How do you hold on to a helical surface that is greasy along its middle and strongly basic at one edge? That is the chemical problem posed by our target, a HEPN domain-containing protein from Chloroflexota. A binder must bury apolar side chains against the greasy stretch and still satisfy the arginines beside it. Every structure here is a model, and every verdict on binding is a prediction drawn from a computed score of the modelled interface, not a measurement.

Target sequence: MHLSSDTQGALGLFAEAAQDMATASVELSLGRHFACVDFCNQAAEKAAQAVSLLRFGRRTTYDHDLRALGSQVGAPNDILPEMERLTPFHPEAFYADTPPEEADEVINAEQAGSYVQSARKILRWARSIVLSV

Starting binder, a 69-residue minibinder: PTLRDVIRGLHGDTAEEQKKILQYIMDFLLGPPGDESAPESYTPEEEQALADGAQILADRLRAERAARQ

Backbone model:
Amino acid sequence: MHLSSDTQGALGLFAEAAQDMATASVELSLGRHFACVDFCNQAAEKAAQAVSLLRFGRRTTYDHDLRALGSQVGAPNDILPEMERLTPFHPEAFYADTPPEEADEVINAEQAGSYVQSARKILRWARSIVLSV
Amino acid sequence: PTLRDVIRGLHGDTAEEQKKILQYIMDFLLGPPGDESAPESYTPEEEQALADGAQILADRLRAERAARQ
């Protein structure tokens, strides 16, 4: 059975999102809180881009604003706040204002766990689209 | 059998098998559809096995897409 290139690309991106989510959990267990939320940010982006490939045949250009990306790919109103929460945790934005040696003290374990839950909600929404094909 | 052993045993030779492996991994990470109270914690060994399995699958899907192009 042959999948379209867009479907195959979406599955590949969603598999990468799964890798990021599992890695986020590992990083959290090691006390690496920023790495955890960085992977949550990446997972959310890849999940949304997988949906973009399925719906529009292309990835969606965005400027690290995950809420805007989610809106453009049709994420529902209960998902958009979760994407907004994760937006700051891209390395280019975060390390501009935070020395690397202080990053894990800026985000504590409880906060990191909360961001994992945000990413899980986003991926559950994306799963209902990407894995239904 | 461990999560890693199950993933290795599936192999994922077809697109449908690869999708089933991804569904399996996502069920662990997110909870099955309709029962989405994902565990709040796995052991470190379980977390690593999920990450390893997802990496293997992602690498295979990426390589297969690249070979088609």
């Amino acid at each position: 059975m042959h999948l379209s290139s867009d479907t195959q690309g979406a599955l590949g991106l969603f598999a990468e999102a799964a890798q990021d989510m599992a890695t986020a959990s590992v990083e959290l267990s090691l006390g690496r809180h920023f790495a955890c939320v960085d992977f949550c940010n990446q997972a959310a982006e890849k999940a949304a881009q997988a949906v973009s490939l399925l719906r529009f045949g292309r990835r969606t250009t965005y400027d690290h604003d995950l809420r805007a990306l989610g809106s453009q790919v049709g994420a529902p109103n209960d998902i958009l706040p979760e994407m907004e929460r994760l937006t700051p945790f891209h390395p280019e934005a975060f390390y501009a204002d935070t020395p690397p040696e202080e990053a894990d003290e800026v985000i504590n374990a409880e906060q990191a766990g909360s961001y994992v839950q945000s990413a899980r909600k986003i991926l559950r929404w994306a799963r209902s689209i990407v894995l239904s094909v | 059998p461990t999560l890693r052993d199950v993933i290795r045993g599936l192999h994922g030779d077809t697109a449908e098998e690869q999708k089933k492996i991804l569904q399996y991994i996502m069920d662990f990470l997110l909870g099955p559809p309709g029962d989405e109270s994902a565990p709040e914690s796995y052991t470190p060994e379980e977390e690593q096995a999920l990450a390893d399995g997802a990496q293997i699958l992602a690498d295979r899907l990426r390589a297969e897409r690249a070979a088609r192009q």

On the target, Leu11, Phe14, Ala15, Ala18, Ala22, Val26, Leu123 and Leu131 supply the apolar surface, while Arg120, Arg124 and Arg127 supply the positive charge. The starting binder lays its second and third helices across this site. From helix 2, its Leu22, Met26, Leu29 and Leu30 cover apolar target residues, and its Asp27 forms a salt bridge with target Arg127. From helix 3, its Ala51, Leu57, Ala58 and Leu61 add smaller contacts. Each round changes the best design so far, which we call the parent.

## Round 1: L30A + A38G + E64Y

Predicted effect on affinity, L30A + A38G + E64Y: strongly detrimental. The parent stays as it is. Leu30, near the end of binder helix 2, packs against target Arg120, Leu123, Arg124 and Arg127. Ala30 keeps only Arg120 and Arg124, along with its backbone hydrogen bond to Arg124. In the loop, Gly38 gives up a faint touch on target Arg120 and Arg124, while Tyr64 on helix 3 gains packing on target Gln8. A likely contributor is the smaller alanine side chain, which covers less apolar surface, but three mutations arrive together and none can be blamed alone.

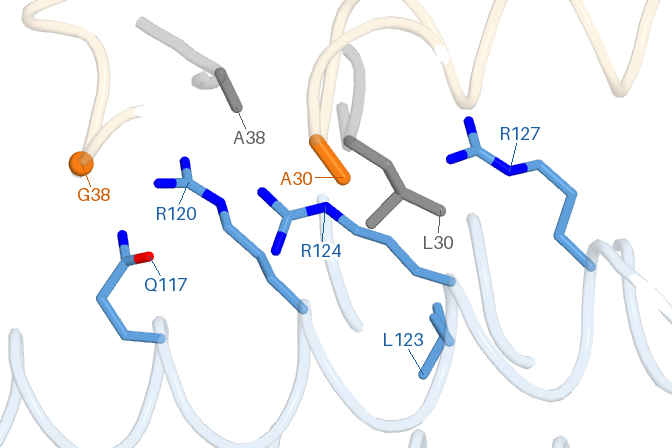
Close-up of L30A and A38G, with the old side chains gray, the new ones orange and target residues Gln117, Arg120, Leu123, Arg124 and Arg127 blue. Here and below, any dashes link polar atoms that lie close in one sampled model; the text counts only contacts that most of the models share.

## Round 2: L57W

The L57W variant is a predicted drop; it is expected to bind the target worse, so the parent is kept. Leu57 sits on binder helix 3 and packs on target Ala15. Trp57 has no steady contact with the target at all. Since this mutation is tested alone, the loss belongs to it. Our inference is one of size: the large tryptophan ring does not settle where leucine fits.

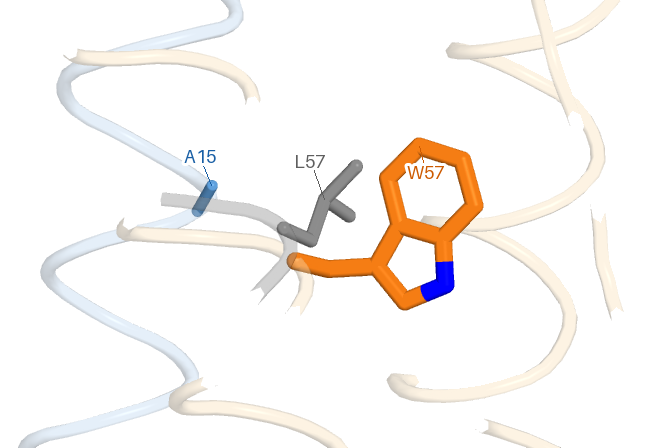
Close-up of L57W beside target residue Ala15.

## Round 3: P33F + L50W + R68Y

For the binder in complex with the target, the P33F + L50W + R68Y variant is modelled as a strongly affinity-reducing change, and the parent remains. In the parent, Pro33 in the loop after helix 2 packs on target Arg127, Leu50 on helix 3 only grazes target Ala22, and Arg68 near the end of the chain hydrogen-bonds to target Gln8. The variant has no reliably predicted placement on the target, so we cannot read new contacts for it. All three mutations introduce aromatic rings, but the round cannot say which one matters.

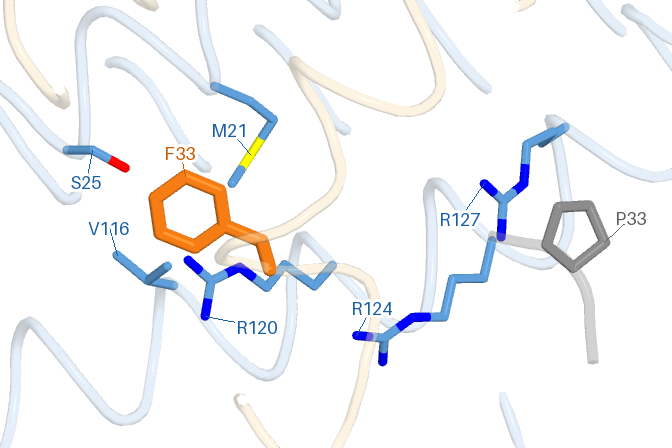
Close-up of P33F, the variant laid onto the parent's pose, with target residues Met21, Ser25, Val116, Arg120, Arg124 and Arg127.

## Round 4: L30I + L57N + R68Y

Once L30I + L57N + R68Y is in the sequence, affinity is predicted to be lower. The parent does not change. The binder shifts on the target, yet Ile30 keeps all of Leu30's packing and its backbone hydrogen bond to target Arg124, and adds another to Arg120. On helix 3, Asn57 trades target Ala15 for hydrogen bonds to target Asp20 and Thr23, with packing on Thr23 and Phe39. Tyr68 leaves target Gln8 for Pro91, Glu92 and Tyr95. The binder's Ala54 loses target Ala18 and Gln19. The contact list does not explain the result: there are plenty of new contacts, and still a worse prediction.

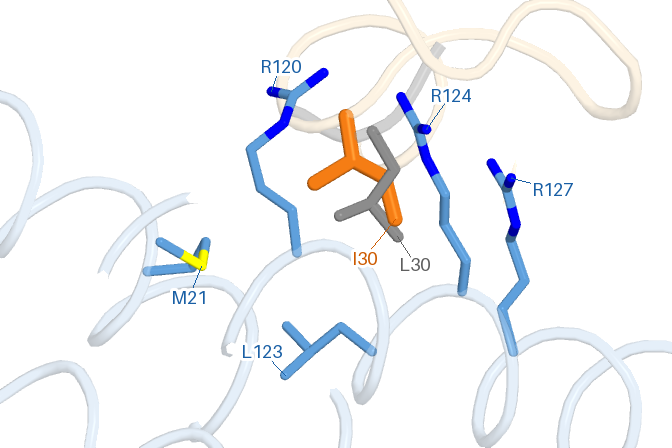
Close-up of L30I with target residues Met21, Arg120, Leu123, Arg124 and Arg127.

## Round 5: Q23E + L29F + Q69W

Predicted affinity for the target after Q23E + L29F + Q69W: reduced. We keep the parent. On helix 2, Glu23 still packs on target Leu131, as Gln23 does. Phe29 holds target Ala22 and the backbone hydrogen bond to Arg120, but loses the parent's packing on Ala18. At the chain end, Trp69 loses even the light touch that Gln69 has on target Ser5. Phenylalanine may be too bulky to lie against both small alanines, though the round does not isolate it.

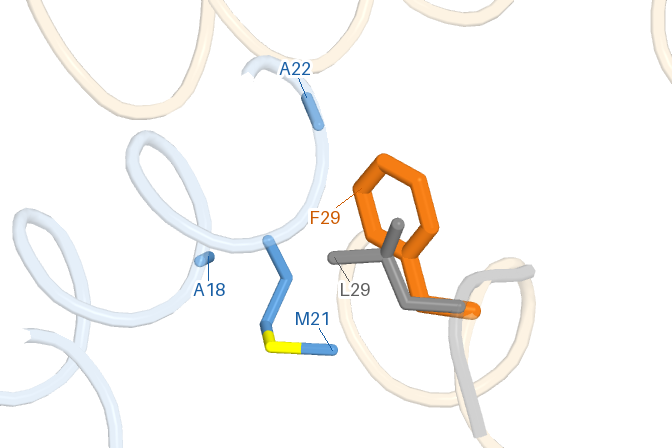
Close-up of L29F with target residues Ala18, Met21 and Ala22.

## Round 6: L30F + E47Q + E64D

With L30F + E47Q + E64D, the association of this binder with the target is predicted to deteriorate badly, and the parent stands. Leu30 has the broad set of contacts described in round 1. Glu47, on helix 3, packs on target Ser25 and Val26, and Glu64 only brushes target Gln8. The model does not place this variant with confidence, so its new contacts are unknown. Glutamine removes a charge and aspartate merely shortens one. Phenylalanine is the largest change in shape, but the cause remains open.

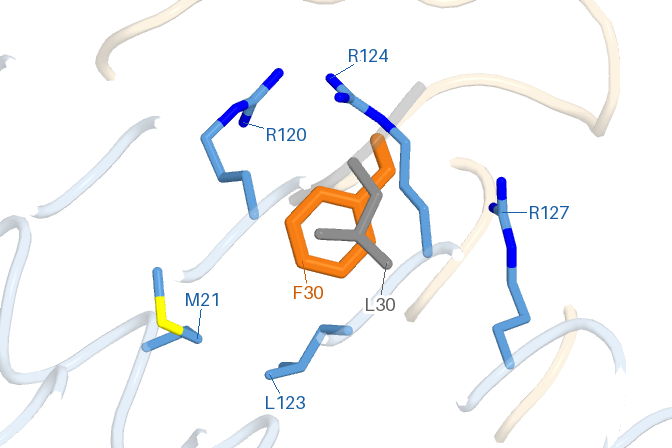
Close-up of L30F with target residues Met21, Arg120, Leu123, Arg124 and Arg127.

## Round 7: A15S + P39E + A51R

Predicted effect on affinity, A15S + P39E + A51R: detrimental. The parent carries on unchanged. Ser15, at the start of helix 2, keeps Ala15's packing on target Leu3 and adds a hydrogen bond to target Gln8. Glu39, in the loop, loses a faint touch on target Arg120. Arg51, on helix 3, reaches target Ala22, Thr23 and Val26, where Ala51 packs on Ala22 alone. Elsewhere, the binder's Met26 loses target Leu123. More contact is not automatically better contact: a charged arginine is probably a poor match for the apolar Ala22 and Val26, although it is not tested alone.

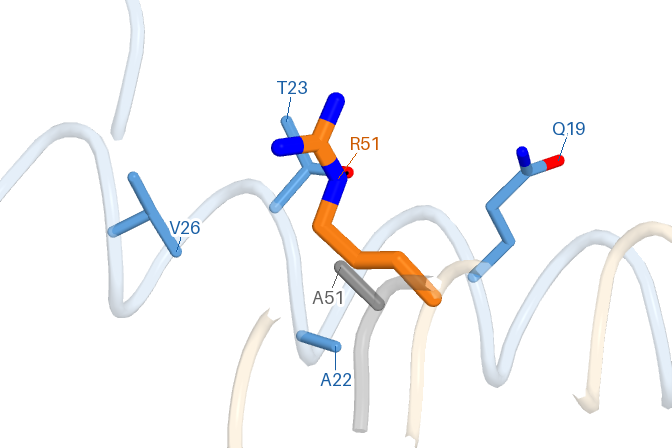
Close-up of A51R with target residues Gln19, Ala22, Thr23 and Val26.

## Round 8: R8D

The R8D variant is a predicted keeper, expected to bind the target far better. It becomes the new parent, and Asp8 is carried forward. Position 8 lies on binder helix 1, and neither Arg8 nor Asp8 has a steady contact with the target. The one gain listed is elsewhere: the side chain of the binder's Arg65 now hydrogen-bonds to the backbone of target Ser5. The mutation reverses a charge, but the contacts do not show why that should matter so much. The size of the effect is best left unexplained.

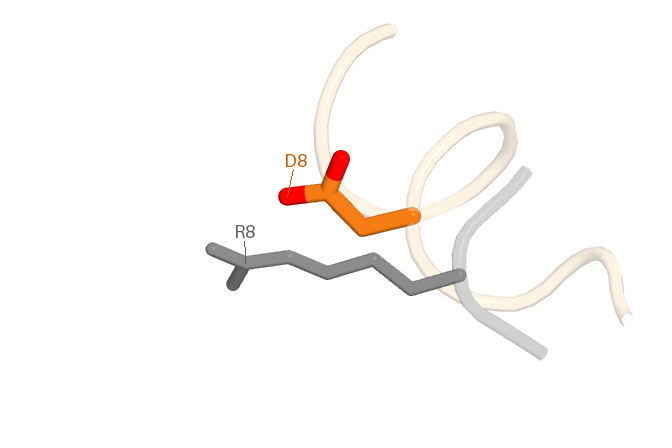
Close-up of R8D, where no target residue is close enough to be drawn.

## Round 9: S41A

For the binder in complex with the target, the S41A variant is modelled as an affinity-neutral change. The parent keeps Ser41. This residue sits in the loop between helices 2 and 3, with no steady target contact before or after the mutation. Swapping a small polar side chain for a small apolar one therefore has little to disturb.

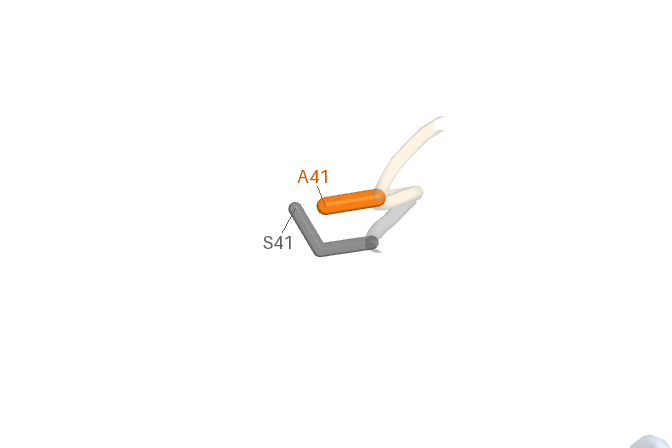
Close-up of S41A, where no target residue is close enough to be drawn.

## Round 10: A15P

Once A15P is in the sequence, affinity is predicted to be about unchanged, so the parent keeps Ala15. At the start of helix 2, Ala15 packs on target Leu3, whereas Pro15 only grazes target Leu11. The binder's Arg68 also stops packing on target Gln8. That these losses cost so little suggests that this corner contributes little to the predicted affinity.

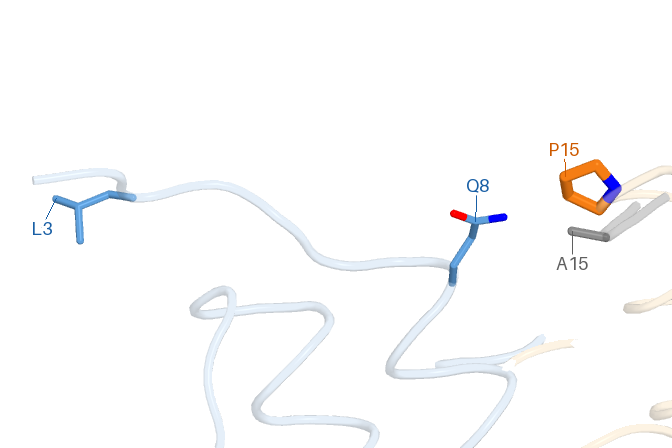
Close-up of A15P with target residues Leu3 and Gln8.

## Round 11: L22W + Q55R + R65I

Predicted affinity for the target after L22W + Q55R + R65I: greatly reduced. The parent is retained. Its Leu22, on helix 2, packs on target Phe14, Ala15 and Leu131, and its Gln55, on helix 3, packs on target Gln19. Arg65, further along helix 3, hydrogen-bonds to target Ser5, forms a salt bridge with target Asp6 and packs on Gly9. The variant has no trustworthy modelled placement. Isoleucine carries no charge, so it cannot replace that salt bridge, but the damage could equally come from the other two mutations.

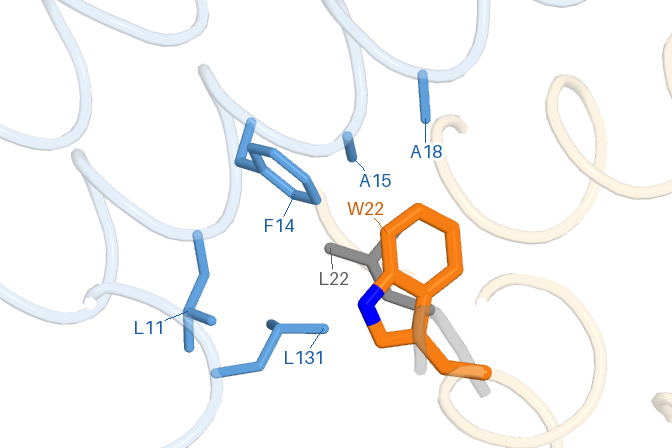
Close-up of L22W with target residues Leu11, Phe14, Ala15, Ala18 and Leu131.

## Round 12: Q23V + E47Q + L61N

With Q23V + E47Q + L61N, the association of this binder with the target seems, in the prediction, to deteriorate sharply. The parent holds its place. Val23 still packs on target Leu131. Gln47 moves from target Ser25 to Val26. On helix 3, Leu61 packs on target Leu11 and Gly12, but Asn61 keeps only Gly12. The binder's Arg65 also loses its hydrogen bond to the backbone of target Ser5. Polar asparagine is a weaker partner for a leucine, which may be part of the answer; the three mutations remain entangled.

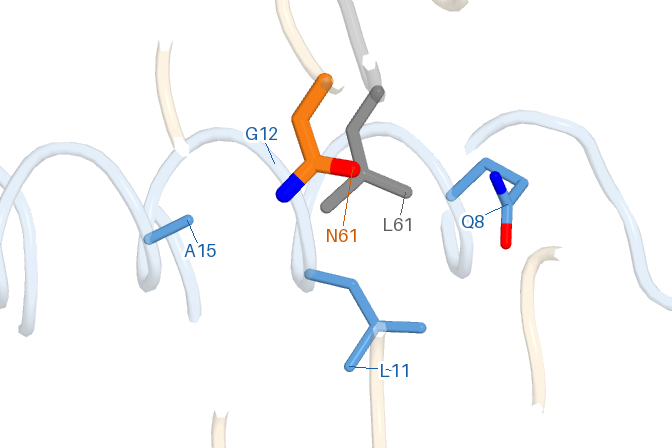
Close-up of L61N with target residues Gln8, Leu11, Gly12 and Ala15.

## Round 13: D13L + K20E + Y42L

Predicted effect on affinity, D13L + K20E + Y42L: beneficial. All three mutations join Asp8 in the new parent. Leu13, in the loop after helix 1, and Glu20, on helix 2, have no steady target contact, and neither did the residues they replace. Tyr42, in the loop before helix 3, had none either, but Leu42 packs on target Ala22, Ser25 and Val26, with backbone hydrogen bonds to Ser25 and Ser29. The whole pose shifts. On helix 1, the binder's Leu3 now packs on target Gln19, and its Arg4 gains a salt bridge with target Glu16 and a backbone hydrogen bond to Gln19. In exchange, Leu22 loses target Phe14 and Ala54 loses Ala18. An apolar leucine suits Ala22 and Val26, a plausible reason for the gain, but no single mutation earns the credit here.

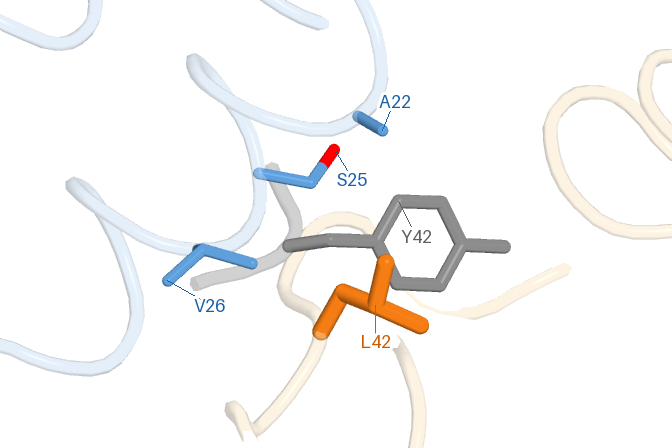
Close-up of Y42L, the old binder laid onto the new pose, with target residues Ala22, Ser25 and Val26.

## Round 14: A15P

The A15P variant, now on the new parent, is predicted to bring no gain and no loss. Ala15 stays. In this pose Ala15 only skims target Leu11, and Pro15 touches Gln8 and Leu11 just as lightly. With so little contact at stake, a neutral prediction is unsurprising, and it matches the one in round 10.

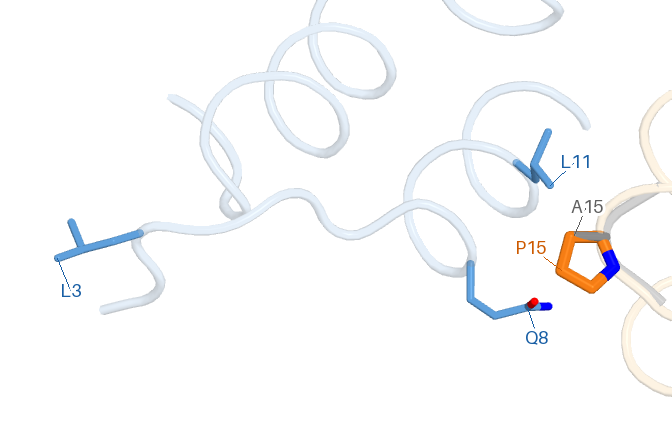
Close-up of A15P with target residues Leu3, Gln8 and Leu11.

## Round 15: I7Y

For the binder in complex with the target, the I7Y variant is modelled as a strongly affinity-reducing change, and the parent keeps Ile7. This residue, on helix 1, packs on target Ala15 and Gln19; Tyr7 keeps only Ala15. Its neighbours suffer too: the binder's Leu3 loses target Gln19, and Arg4 loses both its salt bridge with target Glu16 and its backbone hydrogen bond to Gln19. The mutation is alone, so the loss is its own. Tyrosine's extra bulk probably disturbs the seating of helix 1.

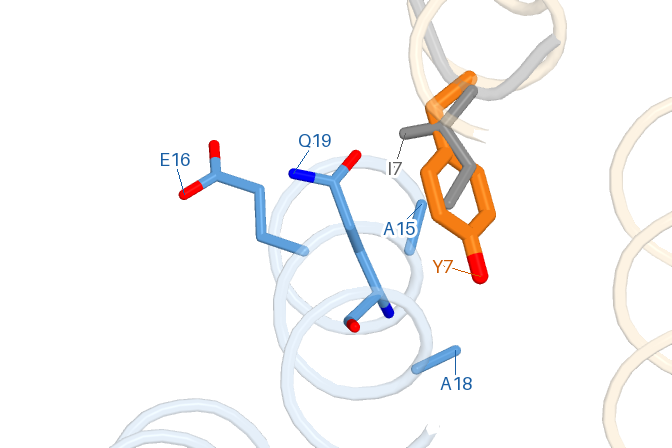
Close-up of I7Y with target residues Ala15, Glu16, Ala18 and Gln19.

## Round 16: D27Q + G31W + E36W

Once D27Q + G31W + E36W is in the sequence, affinity is predicted to be far lower. The parent is untouched. It has Asp27 on helix 2 in a salt bridge with target Arg127, Gly31 just after that helix in a backbone hydrogen bond to the same arginine, and Glu36 in the loop packing on target Arg124. The variant cannot be placed with confidence. Two acids disappear opposite a basic patch, and neutral glutamine cannot form a salt bridge, so lost charge pairing is a reasonable suspect alongside the two bulky tryptophans.

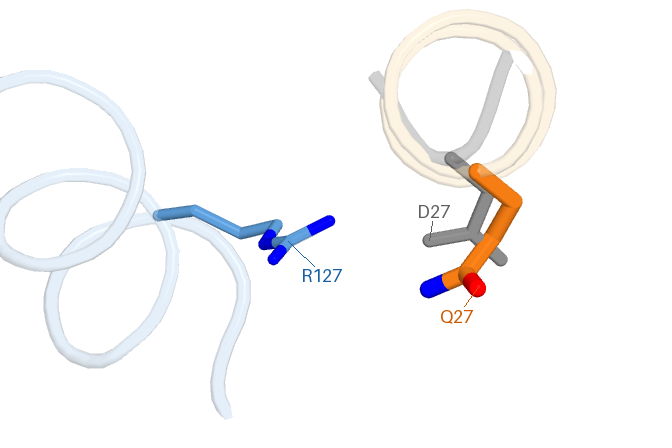
Close-up of D27Q, the variant laid onto the parent's pose, with target residue Arg127.

## Round 17: Q23E + A38V + L42H

Predicted affinity for the target after Q23E + A38V + L42H: about unchanged. The parent keeps its own residues. Glu23 still packs on target Leu131 and adds a salt bridge with target Arg127. Val38 retains the backbone hydrogen bond to target Arg120 and adds packing on it. His42 keeps every contact of Leu42. The binder's Glu36 also gains a salt bridge with target Arg124, while Leu3 loses Gln19. The contacts look richer, yet the prediction does not move, and they do not tell us why.

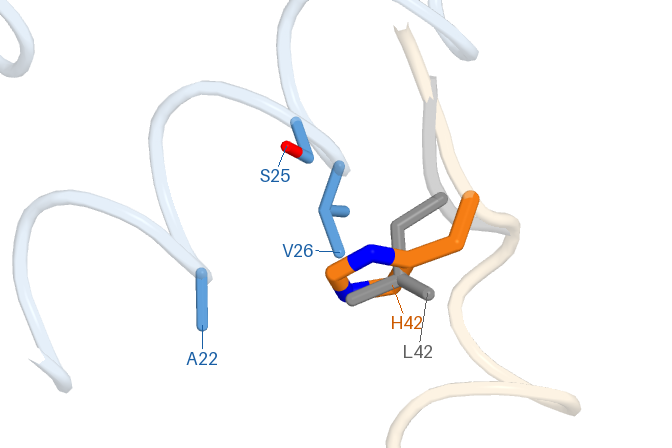
Close-up of L42H with target residues Ala22, Ser25 and Val26.

## Round 18: E16H

With E16H, the association of this binder with the target seems to hold, again as a prediction, and the parent keeps Glu16. This position is on helix 2, and neither glutamate nor histidine has a steady contact with the target. A change of charge and shape here has no listed contact to break.

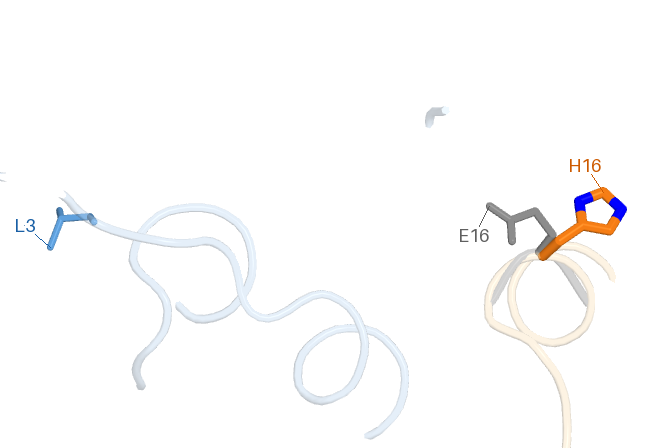
Close-up of E16H with target residue Leu3.

## The best design

The best design is the parent from round 13. It carries R8D + D13L + K20E + Y42L relative to the start, and is predicted to bind far better than the starting binder.

Final binder: PTLRDVIDGLHGLTAEEQKEILQYIMDFLLGPPGDESAPESLTPEEEQALADGAQILADRLRAERAARQ

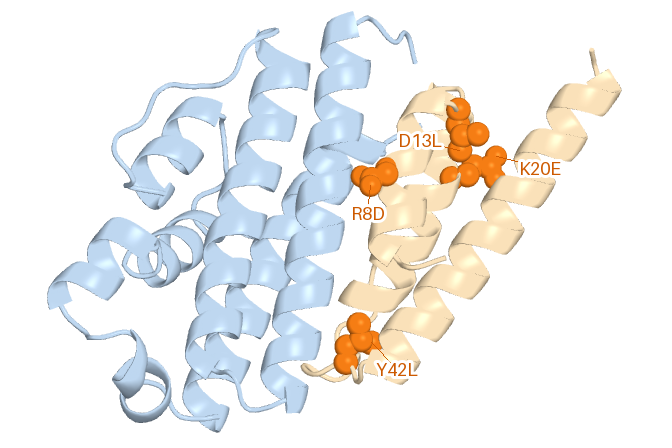
The whole final complex, with the target pale blue, the binder pale orange and the side chains that differ from the start as orange spheres.

## What this target wants from a binder

The predictions favor an apolar face on helix 2. Leu22, Met26, Leu29 and Leu30 of the binder cover target residues from Ala15 and Leu131 to Ala18, Ala22 and Leu123. Leucine is the safest choice at position 30: alanine, isoleucine and phenylalanine all appear in losing rounds, though always in company. On helix 1, Ile7 deserves protection, since tyrosine alone is predicted to be costly. Asp8 is strongly favored over arginine, for reasons the contacts do not reveal.

Beside target Arg120, Arg124 and Arg127, the modelled interface uses acids and backbone hydrogen bonds. Keeping Asp27 and Glu36 is prudent, although their loss was only tested together with G31W. Extra charge is no guarantee: Glu23 appears in one losing round and one neutral one. In the loop, a side chain at position 42 that packs on target Ala22 and Val26 looks useful. Leucine does this, and histidine is tolerated in a combined round.

Above all, be wary of added bulk. Every round that introduces a new aromatic ring of phenylalanine, tyrosine or tryptophan is predicted to lose, and L57W and I7Y do so alone. Be cautious, too, about placing arginine at position 51 or asparagine at position 61 against apolar target residues, though neither was isolated. Positions 16 and 41 tolerate the single changes tried, as position 15 does proline, so they offer room to adjust other properties. Finally, count contacts with care: several variants gain them without any predicted gain in affinity.